The binder covers a largely nonpolar surface of the alphaproteobacterial UPF0235 protein DK847_02925, formed by the target's N-terminal segment, neighbouring strands and C-terminal helix. It is an 88-residue minibinder that meets this surface with two helices and the loop between them.

Target sequence: MTTPLRPGKGGLLLTVRVTPKSSRDEVGGLHVAADGAVSLAVKVTAVPDKGRANKAVIETLAKACRMPKSAFQLVAGETERNKTILVTGNPAELEALIAGKVNAGKEN

Starting binder sequence: SLEEKIVSDAPTFLIVAGLNLIILLQAFKSKSPAQQRAIKRAGRKLMREARRTFRKYKRLARKHGRFGELKRQYREDRRTARRLERMQ

In silico complex, binder last:
């Protein structure tokens, strides 16, 4: 699968590519791998300690989407840079938030 | 019932396909030519899956009075996919 979103139970499954030890926490647009896989790029200042980076990713996504942290649940990739996160909520509402954030990450 | 759950979920699959297509469309111009080709391939794959879902569930959606919703979302996905394919 080459796209960042899939249907999930009660929401959407979001594929993220995490860059730890960045200068700021931010959702940075799209990561397009050499094989064409597309994921949401997330930068965190946290070190790549599995617990700290995972918490930072959820906090960064929640802040960017203006949603509570409880709406985000790591479901795969606990120790990997490529992670799958369940985002609970109405898909139509999530469309505006996610699309708007991708645009903001590309302004440069 | 199982049929009602399937019919309820089918439009969600097409909505998600549309979200992915919009994301790819909006990211397209900021990527290298190689990445742009990969984005178009991903869009074509998404649209093949959306078409398969539409074909698979349209009869059931008609049975349960949900065809209009399914058809409308499928048409939106097609429009977005066509826009992505035409990007330069």
């Amino acid at each position: 699968m080459t796209t960042p979103l899939r249907p999930g139970k009660g929401g959407l499954l979001l594929t993220v590519r995490v860059t730890p030890k960045s200068s700021r926490d931010e959702v940075g647009g799209l990561h397009v791998a050499a094989d064409g896989a597309v994921s949401l790029a997330v930068k965190v200042t946290a070190v790549p300690d599995k617990g700290r980076a995972n918490k930072a990713v959820i906090e960064t996504l929640a802040k960017a989407c203006r949603m509570p942290k409880s709406a985000f649940q790591l479901v795969a990739g606990e120790t990997e840079r490529n992670k799958t996160i369940l985002v609970t909520g109405n898909p139509a509402e999530l469309e505006a938030l996610i699309a708007g954030k991708v645009n903001a990450g590309k302004e440069n | 019932s199982l049929e009602e759950k399937i019919v309820s979920d089918a439009p969600t699959f097409l909505i998600v396909a549309g979200l992915n297509l919009i994301i790819l469309l909006q990211a397209f111009k900021s990527k290298s030519p190689a990445q742009q080709r990969a984005i178009k391939r991903a869009g074509r794959k998404l649209m093949r899956e959306a078409r398969r879902t539409f074909r698979k569930y349209k009869r059931l959606a008609r049975k349960h009075g949900r065809f209009g919703e399914l058809k409308r979302q499928y048409r939106e996905d097609r429009r977005t996919a066509r826009r992505l394919e035409r990007m330069q």

All structures and effects on binding reported here come from computation, and none is measured experimentally. Each mutant carries one binder mutation and is compared with the parent, the best design up to that point.

## Mutant 1: Leu24Ser

The binder bearing Leu24Ser is predicted to fall far short of the parent. Leu24, in helix 1, rests against target Val38, whereas the serine mutant has no reliable bound structure. A small polar side chain probably cannot replace this hydrophobic contact, and the starting design remains the parent.

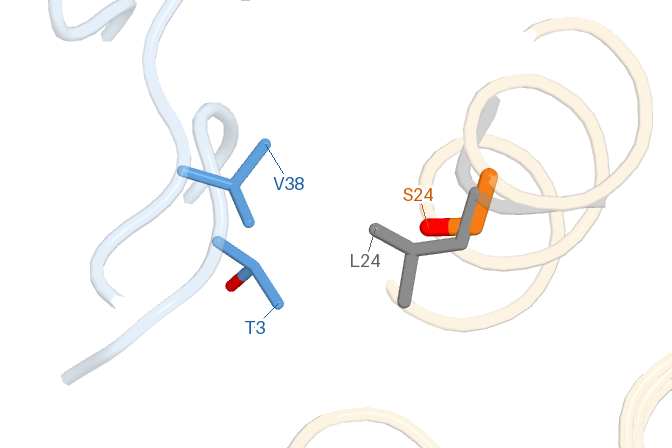
Leu24Ser laid onto the parent's pose near target Thr3 and Val38, with the old side chain gray, the new one orange and target residues blue. In every panel, a dashed line is a polar contact in that particular model; only those that persist from model to model count as bonds in the text.

## Mutant 2: Lys31Gln

Lys31Gln likely makes the design a tighter binder than the parent. In the binder's loop, Lys31 hydrogen-bonds to the backbone of target Leu30 and lies against target Val32, while Gln31 only grazes Leu30. The contacts do not explain the gain, although removing a charge beside nonpolar residues may help. The mutation is carried forward.

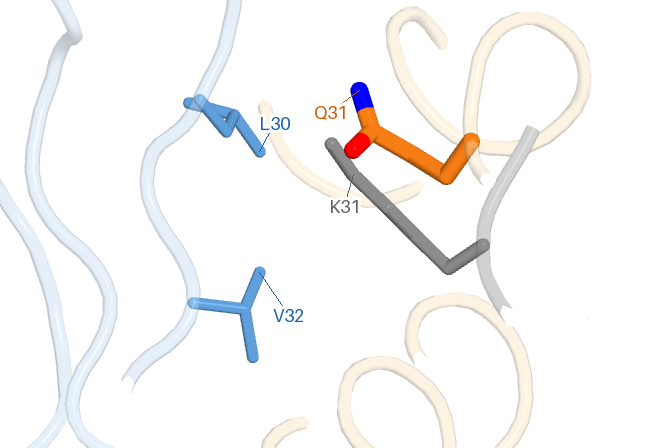
Lys31Gln beside target Leu30 and Val32.

## Mutant 3: Leu19Ile

According to the model, Leu19Ile likely diminishes binding. Both side chains reach target Leu5 and Glu95 from helix 1, so no lost partner accounts for the decline. Isoleucine branches closer to the backbone and may fit this helical site less comfortably. Leu19 is retained.

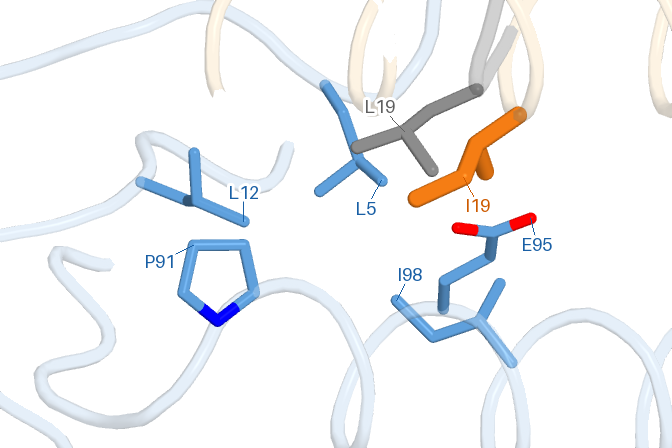
Leu19Ile among target Leu5, Leu12, Pro91, Glu95 and Ile98.

## Mutant 4: Ile39Tyr

Under Ile39Tyr, the interface is expected to become much weaker. Ile39, in helix 2, contacts target Val32, but with tyrosine the binder cannot be placed with confidence. The larger aromatic side chain plausibly crowds a site suited to a compact aliphatic one, and the mutation is dropped.

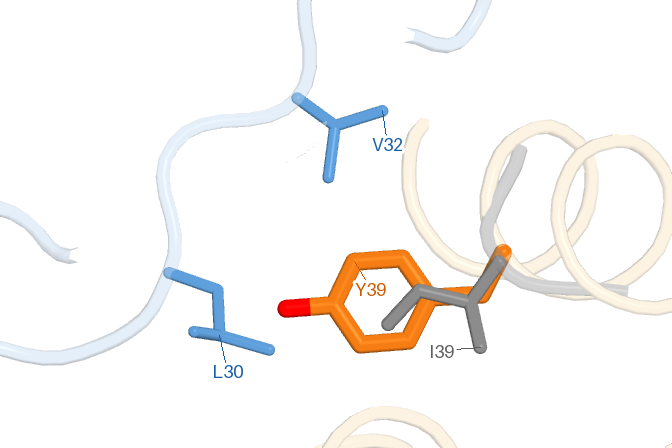
Ile39Tyr next to target Leu30 and Val32.

## Mutant 5: Ile23Leu

The Ile23Leu substitution enhances predicted affinity for the target. Ile23, in helix 1, touches target Pro4, Leu5, Leu30 and Val102, and leucine keeps only Val102. Elsewhere, binder Ile15 gains contact with target Glu95, and binder Gln35 forms a hydrogen bond to the backbone of target Val32. Leucine may let the whole binder settle more favorably despite having fewer partners itself. This mutant becomes the parent.

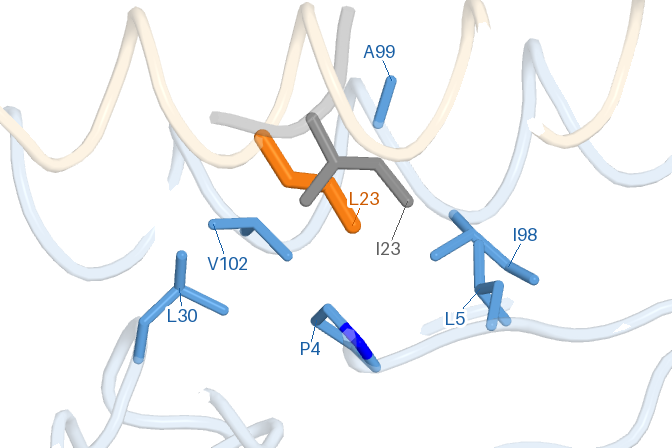
Ile23Leu with target Pro4, Leu5, Leu30, Ile98, Ala99 and Val102.

## Mutant 6: Lys45Trp

Predicted binding after Lys45Trp is, tentatively, much reduced. Lys45, in helix 2, has no persistent contact with the target, yet the mutant yields no dependable complex. The contacts leave this unexplained, although a bulky aromatic in place of a charged residue might disturb how the binder folds or docks. Lys45 stays.

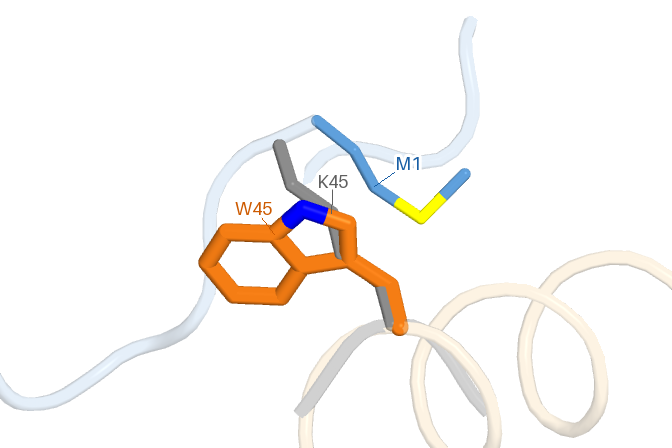
Lys45Trp laid onto the parent's pose near target Met1.

## Mutant 7: Ala38Glu

The binder bearing Ala38Glu performs about like the parent in the computation. Ala38, in helix 2, only brushes target Gly36, and the longer glutamate makes fuller contact. Binder Leu23 gains target Leu5, while binder Leu19 and Gln31 lose their contacts with target Ala99 and Val32, respectively. These changes may offset one another, and the mutation is not kept.

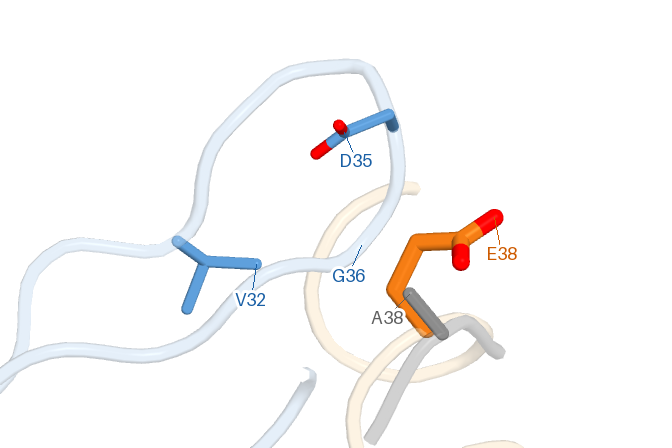
Ala38Glu near target Val32, Asp35 and Gly36.

## Mutant 8: Leu19Ala

Leu19Ala likely leaves binding neither tighter nor looser. Leu19 meets target Leu5, Glu95 and Ala99, whereas alanine reaches only Glu95. Binder Leu23 and Lys45 pick up target Leu5 and Met1, respectively, while binder Asn20 loses packing against target Thr3, as does binder Gln31 against target Val32. Together with Leu19Ile, this suggests that lost bulk is easier to accommodate here than altered branching. The parent is unchanged.

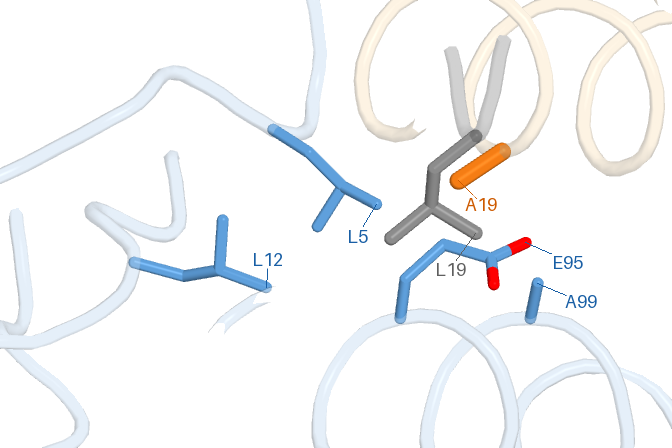
Leu19Ala among target Leu5, Leu12, Glu95 and Ala99.

## Mutant 9: Leu24Ala

The model indicates that Leu24Ala likely diminishes binding sharply. With the leucine that covers target Val38 cut back to a methyl group, no credible binding arrangement emerges. Alanine is nonpolar and favors helices, so polarity alone is unlikely to explain the earlier serine result, and size appears to matter. Leu24 is retained.

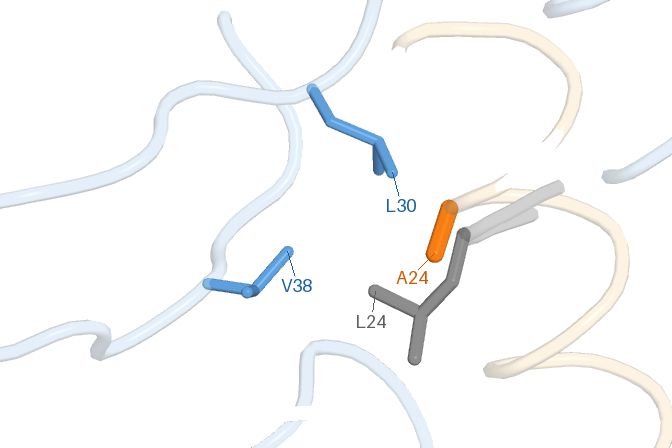
Leu24Ala beside target Leu30 and Val38.

## Mutant 10: Gln31Phe

Under Gln31Phe, the modelled interface becomes much weaker. In the current parent, Gln31 lies against target Val32, and phenylalanine leaves the binder's placement uncertain. Despite its nonpolar neighbour, this loop position may need a flexible chain with a polar tip, as both lysine and glutamine provide. Gln31 stays.

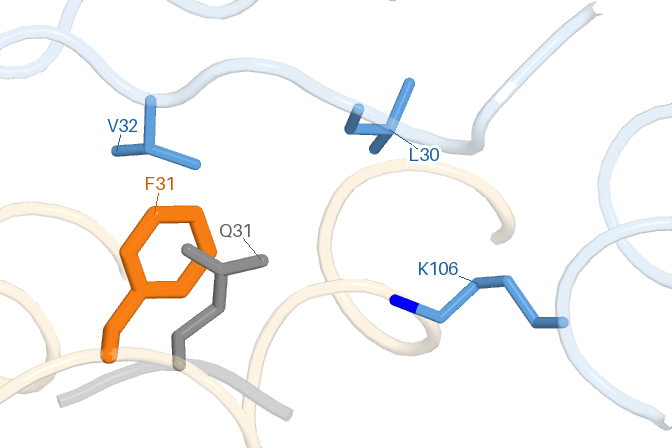
Gln31Phe laid onto the parent's pose near target Leu30, Val32 and Lys106.

## Mutant 11: Ile15Thr

The Ile15Thr substitution is roughly neutral for predicted affinity. Ile15, in helix 1, contacts Ala92 and Glu95 on the target's C-terminal helix, whereas threonine just skims Glu95. Binder Leu23 gains target Leu5, and binder Leu19 and Gln31 lose target Ala99 and Val32, respectively. Hydrophobic contact from position 15 seems to contribute little, and the mutation is not adopted.

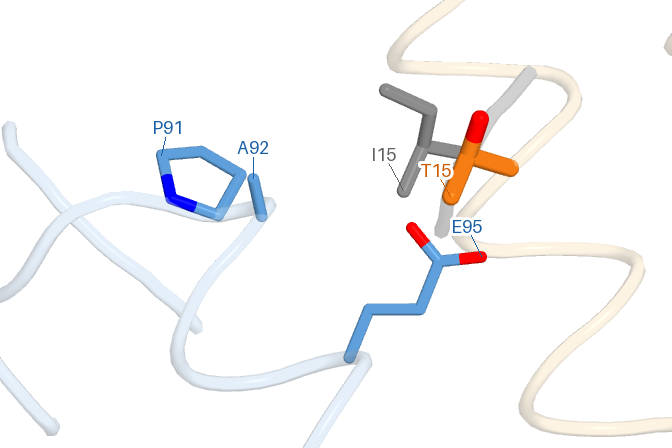
Ile15Thr next to target Pro91, Ala92 and Glu95.

## Mutant 12: Gln35Leu

Computed binding after Gln35Leu appears greatly reduced. Gln35, in helix 2, both rests on target Val32 and hydrogen-bonds to its backbone. The leucine side chain cannot form such a bond, and the mutant has no well-defined bound position. The site probably prefers a polar end group, and the parent stands.

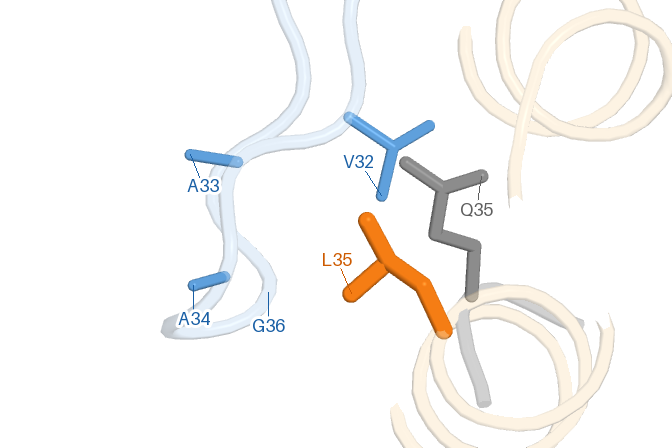
Gln35Leu laid onto the parent's pose near target Val32, Ala33, Ala34 and Gly36.

## Mutant 13: Leu24Thr

The binder bearing Leu24Thr is predicted to underperform the parent by a wide margin. As with serine and alanine, replacing the side chain that meets target Val38 leaves no trustworthy complex. All three replacements are shorter than leucine, which points to a need for its hydrophobic reach. Leu24 again remains.

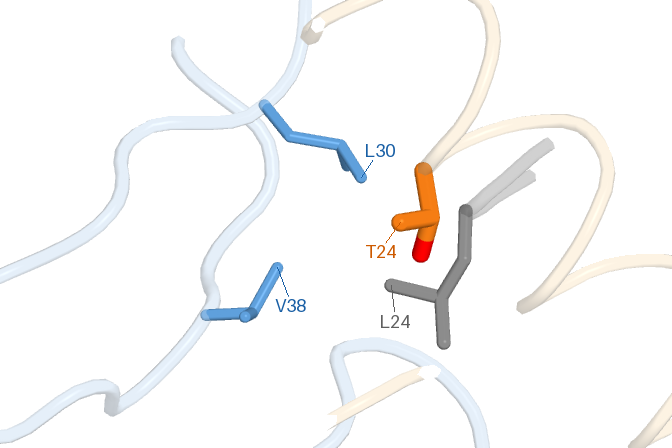
Leu24Thr beside target Leu30 and Val38.

## Mutant 14: Gln35Glu

Gln35Glu likely yields a tighter binder than the parent. Glutamate stays against target Val32 but gives up the backbone hydrogen bond. Binder Gln31 now bonds to the backbone of target Leu30, and binder Leu23 gains target Leu5. Meanwhile, binder Ile15, Leu19 and Gln26 lose target Glu95, Ala99 and Asn103, respectively.

The binder seems to trade contact with the target's helix for contact with its strands. The hydrogen bond from position 35 appears dispensable, so the Gln35Leu result more plausibly reflects polarity or shape. Glu35 is carried forward.

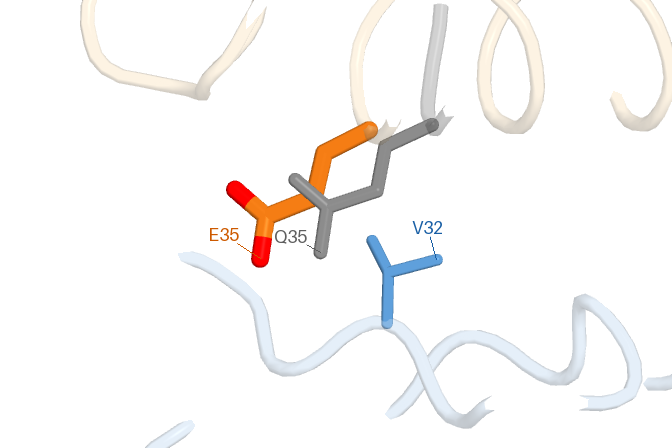
Gln35Glu next to target Val32.

## Mutant 15: Ala27His

From what the model says, Ala27His likely enhances binding. Ala27, in helix 1, touches only target Leu30, whereas histidine also covers target Gly29. Binder Gln31 and Ile39 both gain packing against target Leu30. Because glycine leaves the strand's surface open, the ring may fill space that alanine cannot reach. This mutant becomes the parent.

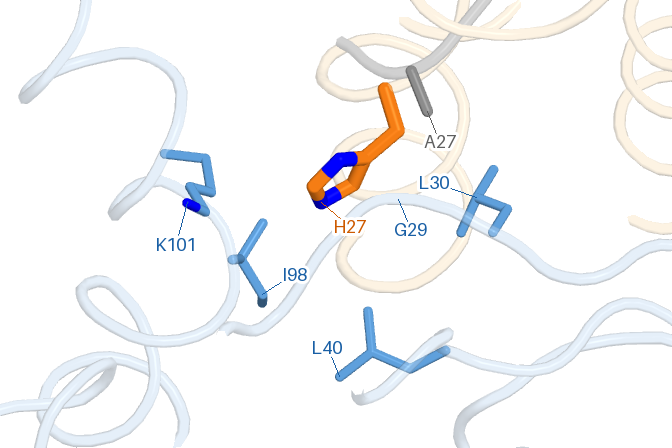
Ala27His with target Gly29, Leu30, Leu40, Ile98 and Lys101.

## Mutant 16: Ile39Leu

Under Ile39Leu, the interface is predicted to become far weaker. Ile39 now spans target Leu30 and Val32, but leucine holds no lasting target contact and the binder shifts position. The two side chains are isomers, so this result and Ile39Tyr suggest that the site needs a particular shape as well as hydrophobicity. Ile39 is retained.

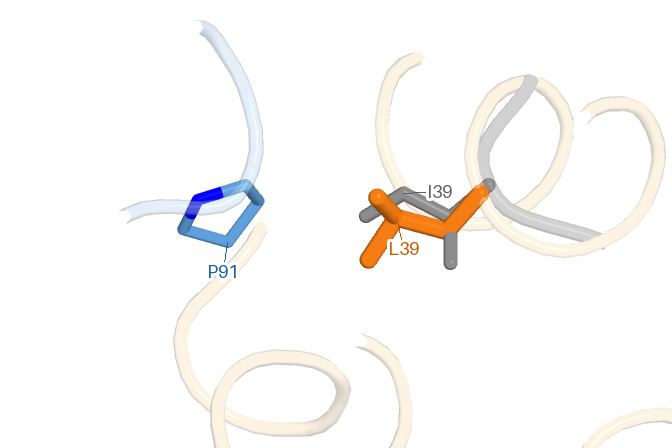
Ile39Leu with the parent binder laid onto the mutant's pose and target Pro91 drawn.

## Mutant 17: Leu46Thr

Modelled binding after Leu46Thr is, tentatively, unchanged. Leu46, in helix 2, lies against target Thr3, which the shorter threonine scarcely reaches. This contact with the target's N-terminal loop appears to add little, and the parent keeps Leu46.

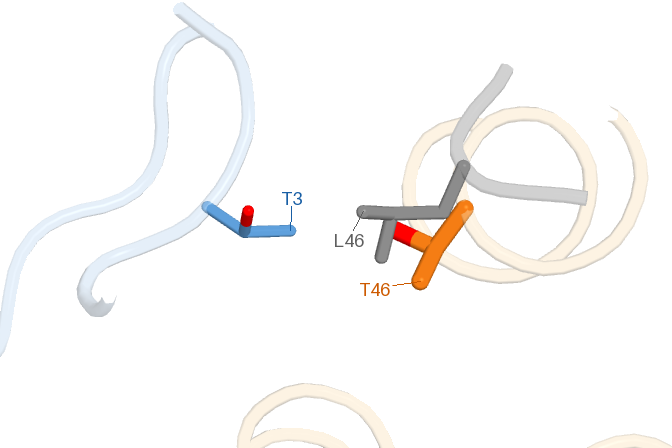
Leu46Thr near target Thr3.

## Mutant 18: His27Thr

The His27Thr substitution greatly reduces predicted affinity. Threonine still touches target Gly29 and Leu30, but binder Leu19 loses target Ile98 and binder Gln26 loses target Val102. The histidine ring may cover the strand more fully and help seat helix 1 against the target's helix, consistent with its advantage over alanine. His27 stays.

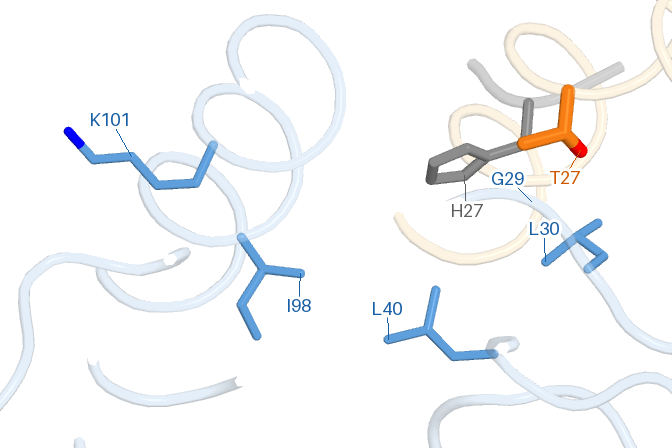
His27Thr with target Gly29, Leu30, Leu40, Ile98 and Lys101.

## Mutant 19: Asn20Ile

The binder bearing Asn20Ile is computed to perform far worse than the parent. Asn20, in helix 1, nestles against target Thr3 and Leu5, hydrogen-bonding to Thr3 and to the Leu5 backbone. Isoleucine is similar in size but has no polar group, and no convincing complex results. Loss of these bonds is the probable cause, though branching may contribute. Asn20 is retained.

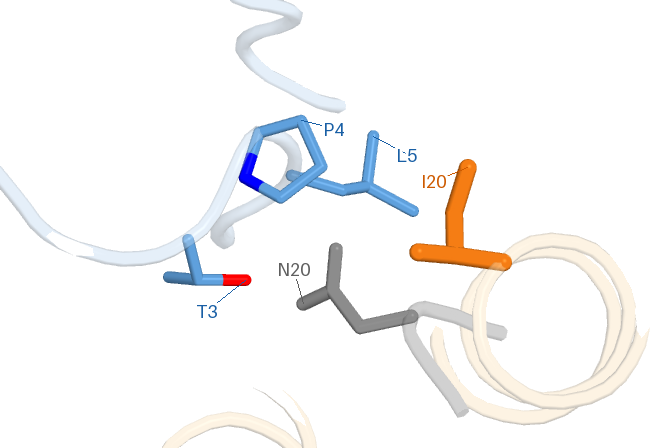
Asn20Ile near target Thr3, Pro4 and Leu5.

## Final design

The best design carries Ile23Leu, Ala27His, Lys31Gln and Gln35Glu. It ranks far above the start in predicted binding, and its interface is modelled with confidence.

Final binder sequence: SLEEKIVSDAPTFLIVAGLNLILLLQHFKSQSPAEQRAIKRAGRKLMREARRTFRKYKRLARKHGRFGELKRQYREDRRTARRLERMQ

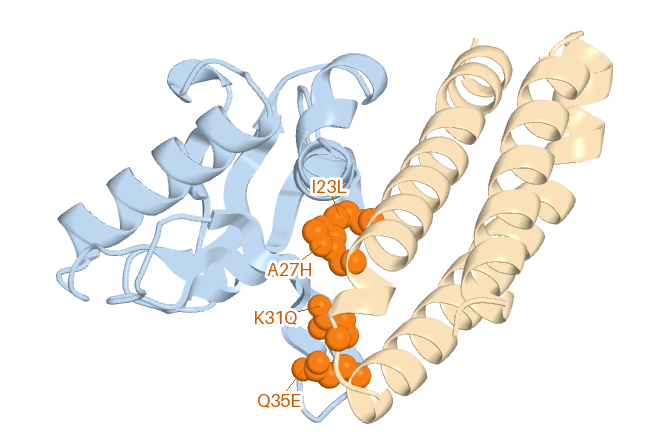
The whole final complex, with the target pale blue, the binder pale orange and the side chains that differ from the start as orange spheres.

## What the target wants from a binder

The predictions favor a mostly hydrophobic face on helix 1 with a polar anchor, Asn20, bonded to target Thr3 and the Leu5 backbone. Binder position 24 needs a nonpolar side chain long enough to meet target Val38. Leucine is preferred to isoleucine at position 23, beside target Leu5, and histidine to alanine or threonine at position 27, over target Gly29 and Leu30. Binder Phe13, Val16 and Gln26 also make contact, but their importance is untested.

Around target Leu30 and Val32, the favored binder residues are flexible and polar at positions 31 and 35, glutamine and glutamate respectively, with isoleucine at position 39. Positions 15, 19, 38 and 46 each tolerate a substitution with little predicted effect.

The predictions argue against short side chains at position 24, hydrophobic replacements at 20, 31 and 35, isoleucine at 19, leucine or tyrosine at 39, and tryptophan at 45. On this surface, even an exchange between leucine and isoleucine changes predicted binding, and the direction depends on the position.